# Reading the interface of a minibinder for a fructose-like EIIA protein

The starting design is a 94-residue minibinder that lays two helices against its target, the PTS system fructose-like EIIA component of Escherichia coli.

Target sequence: MAALTASCIDLNIQGNGAYSVLKQLATIALQNGFITDSHQFLQTLLLREKMHSTGFGSGVAVPHGKSACVKQPFVLFARKAQAIDWKASDGEDVNCWICLGVPQSGEEDQVKIIGTLCRKIIHKEFIHQLQQGDTDQVLALLNQTLSS

Starting binder: SLKKTLQKIAKIYEKILAIIKPIYKYLHLRLKKIQGQIEDIKESPDPKSKKAQAQIKKLEKKLDPLLNKMQIVWFVQDFVVGLLQQVKAEIALQ

The two are predicted to dock like this:
Amino acid sequence: MAALTASCIDLNIQGNGAYSVLKQLATIALQNGFITDSHQFLQTLLLREKMHSTGFGSGVAVPHGKSACVKQPFVLFARKAQAIDWKASDGEDVNCWICLGVPQSGEEDQVKIIGTLCRKIIHKEFIHQLQQGDTDQVLALLNQTLSS
Amino acid sequence: SLKKTLQKIAKIYEKILAIIKPIYKYLHLRLKKIQGQIEDIKESPDPKSKKAQAQIKKLEKKLDPLLNKMQIVWFVQDFVVGLLQQVKAEIALQ
């Protein structure tokens, strides 16, 4: 997986629901050249959320999907000023999204990256940096976390 | 018909996900309880004391088996969702 760049980060996304947020994430993925079909990737993200919310808690969700339209494993980050309901298990609204896409053959990468993220987002200090950091701080944090 | 068979398969996958959902919720609630206990100690009058730090370390050690179980549950969920996606795509072609 290539390192995240500033174009993978959007600290001021808009929208008041899951469809709007996930559509913006798919658009960011398309604009970065990570996917060939934003509608197909959006449907993958929607199905995954519908089956069980990726809202981990403490304001963070991890939307993710495996799709043939994904060229290479990628991670995006989005933040919103006002948190919205994501049906997180702790009942808290979500304002940070770490979005993961993997190719159809990328199941191993998906498992590894999600496992890494889960172990980090249980720490309040990590969440605080995601919620308060500027683009460079968030990039450094995520690139450090996802390097193996 | 092939479409009806695929619809039955999709319903089976949906049932599997429904069985897993309360298991994940239970594990997540346990995780959040331990996180809360750690934060309570961090907000106590003397959080840097030897006793407080030993307590935090003990609680953090309890997180590992929960995180391992949650990772397995997420893996199973993601695997079944992937199968469901394939079946739904095939249903749409019929």

Binder helix 1 runs along target loops, from H52 past F56 and D90 to I122 and K124. Helix 2 meets target R119 through D64 and N68, rests W74 against target F56 and I114, and pairs D78 with target R48 before reaching target L47 and M51.

All structures and binding effects here are model predictions, so experiments might show otherwise. Each trial mutates the running best, initially this design, and only improvements carry forward.

## The surface around target R48 and the I122 edge

Problem 1. Is the variant with Q35->I and D78->Q a weaker or stronger partner for the target?

Solution. Far weaker, the prediction says. Binder Q35, on helix 1, normally hydrogen-bonds to the backbone of target I122, while D78, on helix 2, engages target R48, H64 and Q110. The mutations remove a polar group and a charge, but the variant cannot be placed reliably, and neither can be blamed alone.

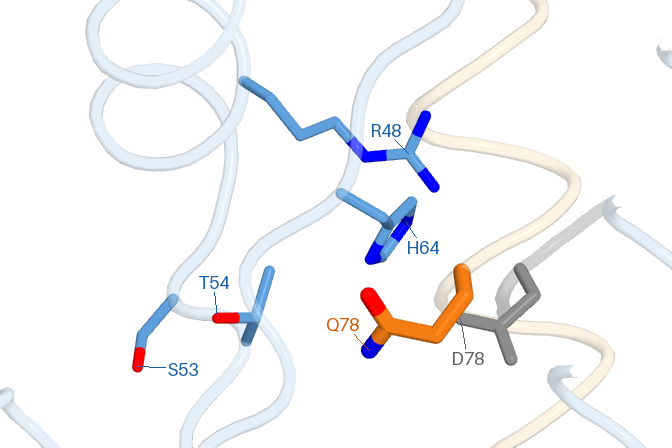
D78->Q near target R48 and H64, with the old binder overlaid on the new pose (old side chain gray, new orange, target residues blue). Dashes in these pictures mark polar contacts in a single prediction; some don't hold up in repeat predictions, and the text doesn't count them.

Problem 2. Say what Q85->M does to the interaction with the target.

Solution. It loosens the modelled interaction. This helix 2 position trades target L47 for R48 and M51. The binder shifts, and helix 1 loses packing against target I122 and K124, which may outweigh the local gain.

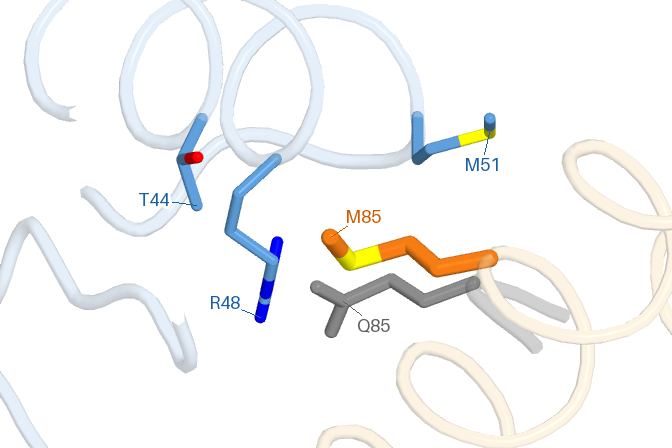
Q85->M near target R48 and M51, with the old binder overlaid on the new pose.

Problem 3. Q35->M with N68->M: keep or toss, binding-wise?

Solution. Toss; predicted binding worsens. Binder M35 still touches target I122 but cannot hydrogen-bond to its backbone, and M68, on helix 2, only grazes target R119, the asparagine's hydrogen-bond partner. Binder D64 also loses its salt bridge to R119. These polar losses plausibly explain the decline.

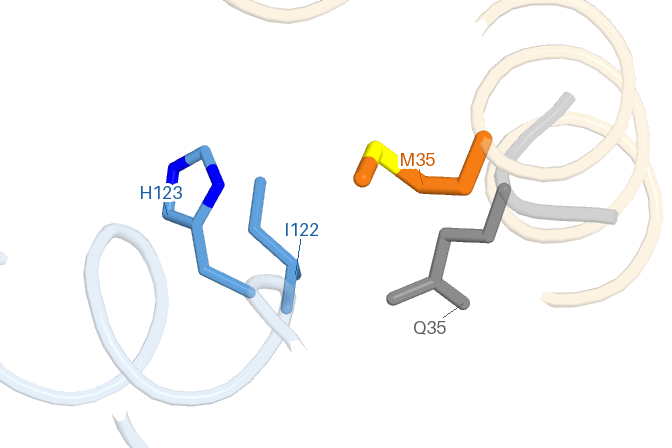
Q35->M beside target I122 and H123.

Problem 4. If we make L84->F, do we lose affinity?

Solution. No, predicted affinity is about the same. Either side chain on helix 2 rests against target M51, so the larger ring seems to add little. Leucine stays.

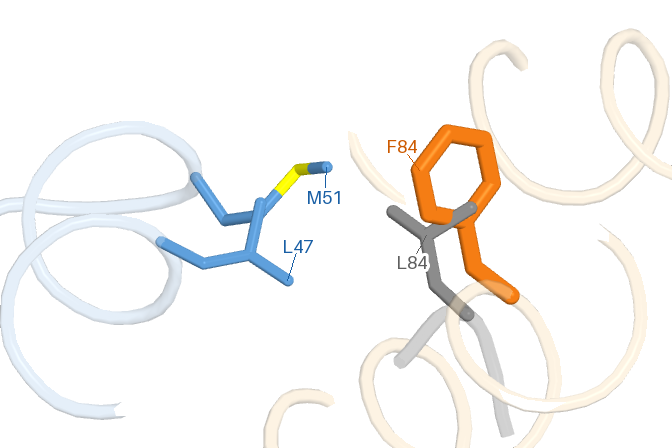
L84->F beside target L47 and M51.

Problem 5. Determine whether the variant with A52->S and Q77->N retains, exceeds, or falls short of the binding of the running best.

Solution. It is predicted to fall short. Both sit on helix 2, where position 52 makes no lasting target contact either way. Binder Q77 lies against target H52, which the shorter asparagine hardly reaches. Lost reach is a likely cause, though it is not tested alone.

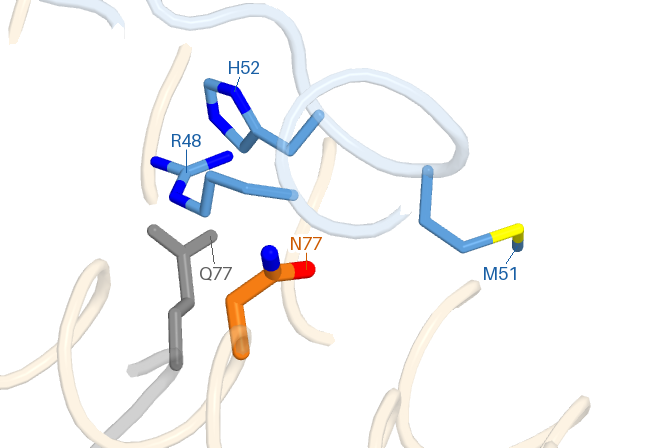
Q77->N near target R48, M51 and H52.

Problem 6. Is the Q77->H variant a weaker or stronger partner?

Solution. Weaker, it appears from the model. Histidine touches target R48, M51 and H52 and hydrogen-bonds to the H52 backbone. However, binder D78 and L84 lose their packing against target H64 and M51, respectively, so the ring may fit at its neighbours' expense.

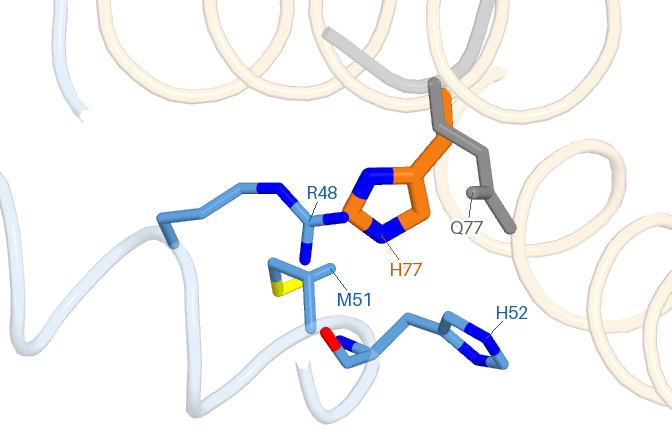
Q77->H near target R48, M51 and H52.

Problem 7. Say what D78->E with Q85->H does to the interaction.

Solution. The pair is predicted to loosen it. On helix 2, E78 keeps the salt bridge to target R48 and the hydrogen bond to H64 but lacks the one to Q110. Binder H85 touches target L47, as glutamine does. Such small differences do not clearly explain the loss.

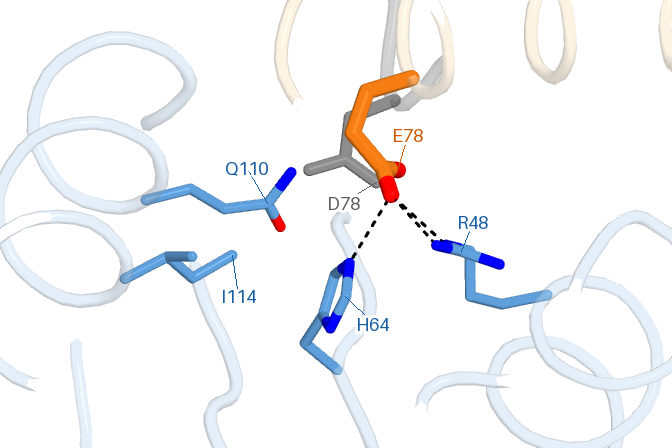
D78->E among target R48, H64, Q110 and I114.

Problem 8. D78->R: keep or toss?

Solution. Toss; computed binding worsens. Reversing the charge removes the salt bridge to target R48. Arginine instead reaches target M51 and the K66 backbone, close to that lysine's positive charge, and the binder shifts. This basic patch probably disfavors another cation.

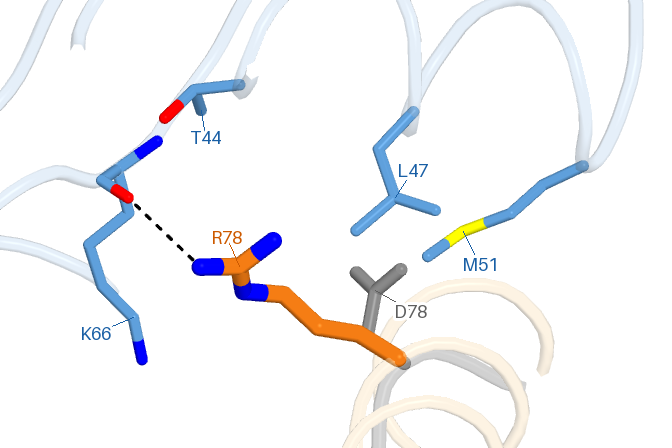
D78->R near target M51 and K66, with the old binder overlaid on the new pose.

## The hydrophobic centre and its flanks

Problem 9. If we make W74->I, do we lose affinity?

Solution. No, we gain predicted affinity, and I74 enters the running best. On helix 2, tryptophan touches target T54, F56 and I114; isoleucine keeps the latter two and adds C118. A compact, branched side chain seems to fit this nonpolar patch better.

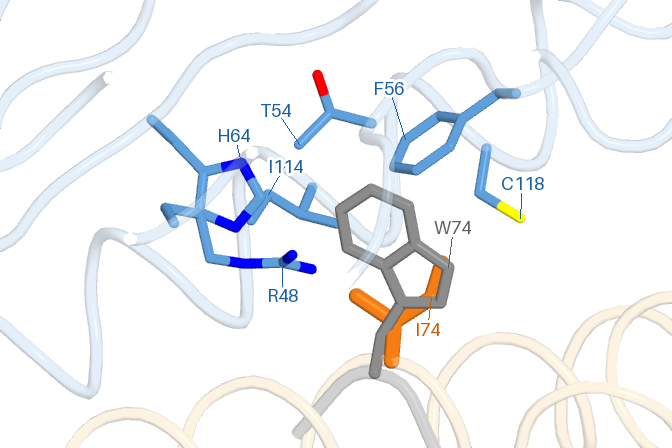
W74->I among target T54, F56, I114 and C118.

Problem 10. Determine whether L63->W retains, exceeds, or falls short of the running best's binding.

Solution. It falls short in the model. Leucine on helix 2 touches target I122, and tryptophan extends to H123. Binder E39 loses target K124 and sits near the like-charged E125, suggesting that the bulk disturbs this edge.

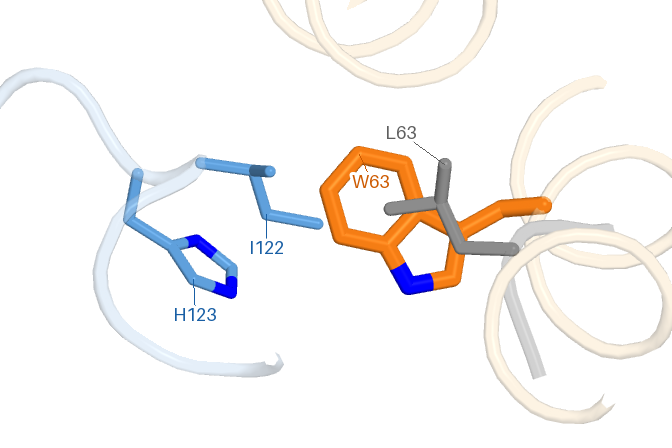
L63->W beside target I122 and H123.

Problem 11. Does E39->S with K42->E make a weaker or stronger partner?

Solution. A much weaker one, by prediction. Beforehand, E39 on helix 1 lies against target K124, while binder K42 has no consistent partner. A new acid might repel target E125, but without a dependable pose for the variant, that remains a guess.

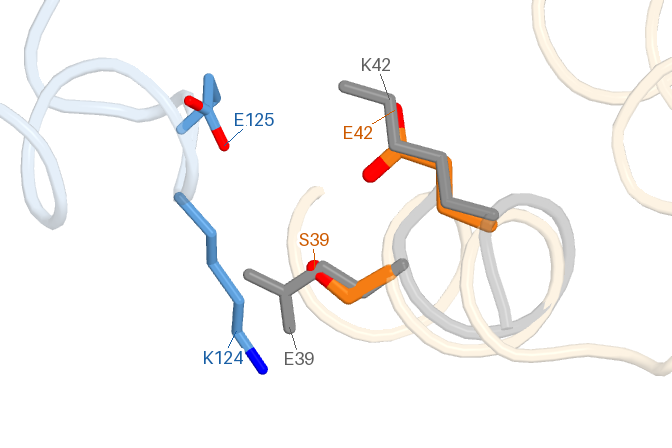
E39->S and K42->E near target K124 and E125.

Problem 12. Say what Y24->R with D78->S does to the interaction.

Solution. Nothing notable; the modelled interaction holds, and neither is adopted. On helix 1, R24 keeps tyrosine's contact with target F56 but loses S89. Binder S78 gives up target R48 and H64 for a hydrogen bond to E107. The salt bridge is apparently dispensable in this pairing.

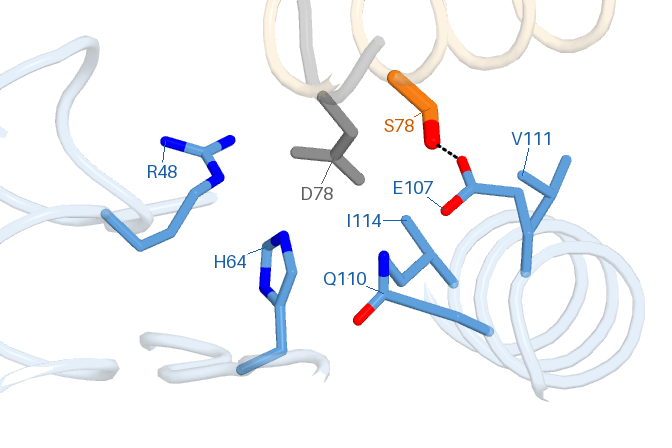
D78->S near target R48, H64 and E107.

## Target R119, the facing loops and R48

Problem 13. L63->V with Q71->E: keep or toss?

Solution. Keep both; predicted binding improves greatly. On helix 2, position 71 goes from touching target G115 to forming a salt bridge with R119, while the smaller V63 withdraws from target I122. The charge pair is an appealing explanation, though the two contributions cannot be separated.

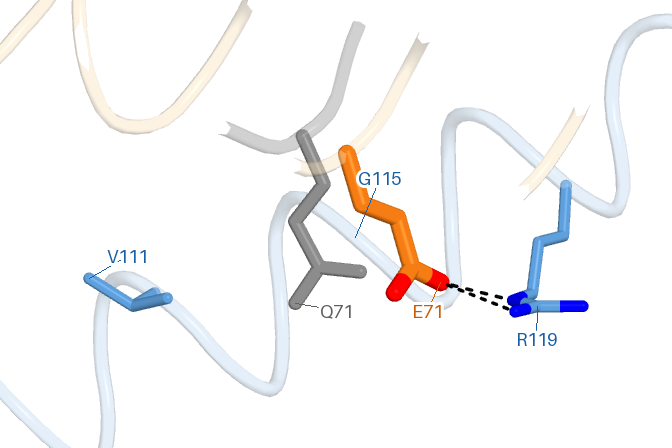
Q71->E near target V111, G115 and R119.

Problem 14. If we make H28->F and E71->D, do we lose affinity?

Solution. No, computed affinity rises, and both carry forward. On helix 1, F28 gives up histidine's hydrogen bond to target S58 but adds I122 to its contacts with G57 and I121. Binder D71 preserves the salt bridge to target R119. The nonpolar ring plausibly suits the two isoleucines, although the shorter acid may contribute too.

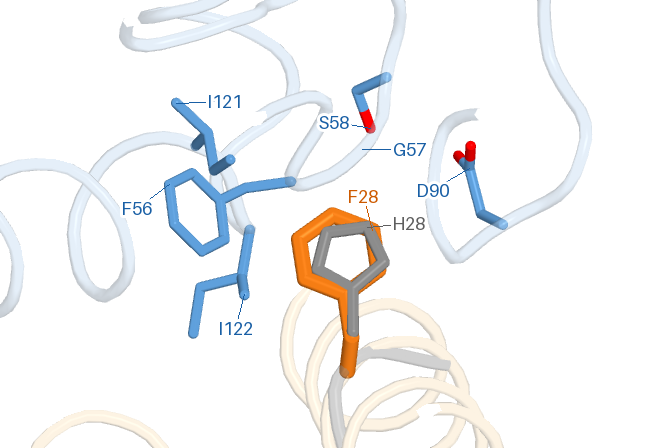
H28->F among target G57, S58, I121 and I122.

Problem 15. Determine whether K25->R with D78->E retains, exceeds, or falls short of the running best's binding.

Solution. It exceeds it in the prediction and becomes the running best. On helix 1, lysine simply touches target S89, whereas arginine hydrogen-bonds to the backbones of S89 and D90. Binder E78 keeps target R48, swaps a hydrogen bond from Q110 to H64, and lies against V111 and I114. The same D78->E accompanies a loss in trial 7, so its companion mutation or the background seems to matter.

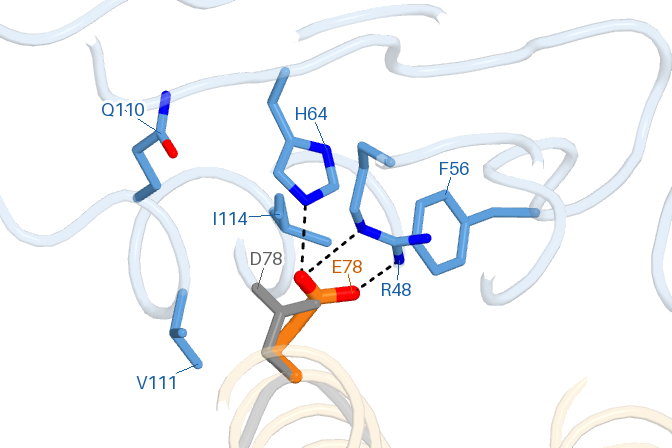
D78->E among target R48, H64, V111 and I114.

## The rim near target K124 and M51

Problem 16. Is the variant with E39->S and N68->D a weaker or stronger partner?

Solution. Apparently neither, in the model, so the running best stands. Binder S39 exchanges target H123 and K124 for a hydrogen bond to E125. Binder D68 turns a hydrogen bond with target R119 into a salt bridge. The effects may be small or may cancel.

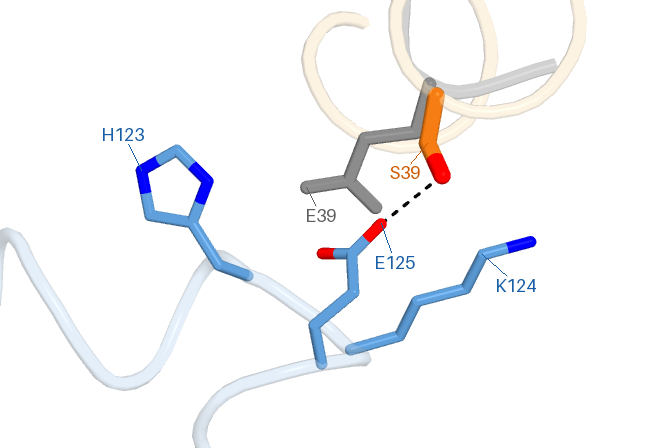
E39->S near target H123, K124 and E125.

Problem 17. Say what Q85->M does to the interaction in this background.

Solution. Little; the predicted interaction holds, and glutamine stays. Methionine adds target L47 and R48 to the existing M51 contact, without evident benefit. Compare trial 2: the cost of a mutation can depend on the rest of the binder.

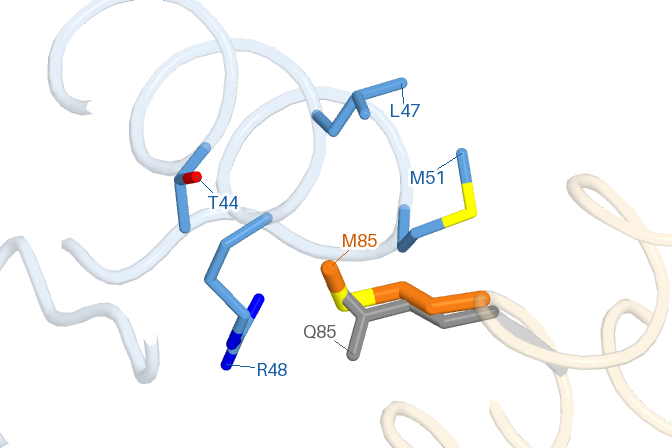
Q85->M near target L47, R48 and M51.

Problem 18. Y24->L with E39->S: keep or toss?

Solution. Toss; expected binding worsens. Binder L24 still touches target F56 but loses tyrosine's hydrogen bond to that backbone and its contact with target S89. Binder S39 bonds to target E125 in place of H123. Since trial 16 tolerates S39, suspicion falls on the leucine, without proof.

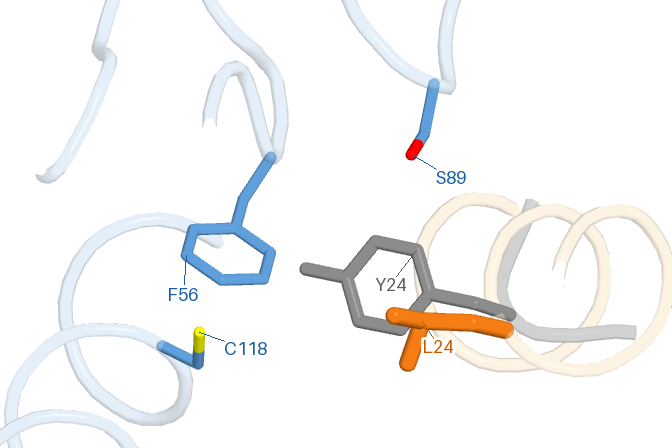
Y24->L near target F56, S89 and C118.

Problem 19. If we make L17->I and L31->Y, do we lose affinity?

Solution. Yes, predicted affinity falls sharply. On helix 1, I17 still touches target H52, and Y31 adds target R119 to its I122 contact. Meanwhile, binder K21 and K32 lose hydrogen bonds to target K87 and S58. Added bulk or altered branching may unsettle the helix against these loops.

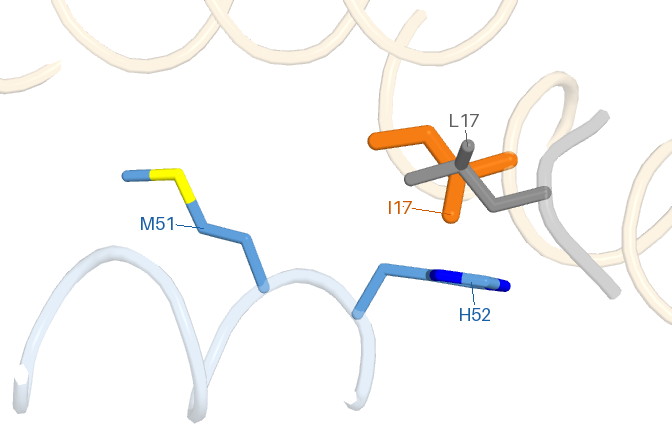
L17->I beside target M51 and H52.

## The whole interface

The best design overall comes from trial 15 and is predicted to bind far better than the start. It carries K25->R, H28->F, L63->V, Q71->D (by way of glutamate), W74->I and D78->E.

Final binder: SLKKTLQKIAKIYEKILAIIKPIYRYLFLRLKKIQGQIEDIKESPDPKSKKAQAQIKKLEKKVDPLLNKMDIVIFVQEFVVGLLQQVKAEIALQ

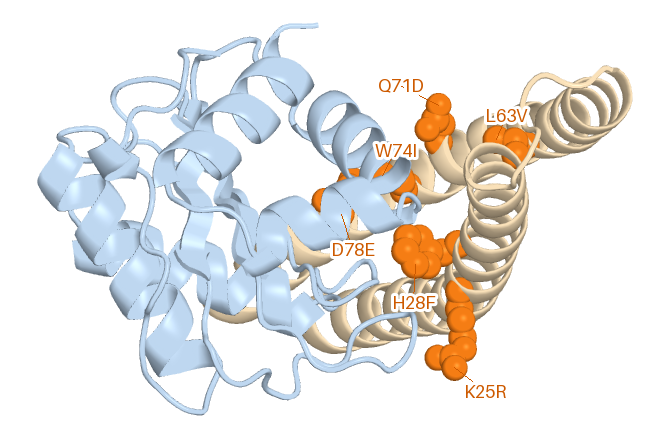
The final complex, with the target pale blue, the binder pale orange and side chains that differ from the start as orange spheres.

On binder helix 2, the predictions favor a compact hydrophobic residue between two acids. I74, the only improvement isolated by a single mutation, covers target I114 and C118. An acid at 71 pairs with target R119, supported by binder N68, and an acid at 78 pairs with target R48, although serine is tolerated there alongside R24. Glutamine remains the preferred choice at 77, facing target H52.

On helix 1, they favor a nonpolar ring at 28 against target I121 and I122, along with side chains that can hydrogen-bond to loop backbones: Y24 to target F56, and R25 to target S89 and D90. This evidence comes from paired mutations, so it is less certain.

The predictions argue against a positive charge at binder position 78, tryptophan at 63 and, more tentatively, tyrosine at 31 or nonpolar replacements at 35 and 68. Extra hydrophobic surface at 84 or 85, near target M51, brings no predicted gain in binding.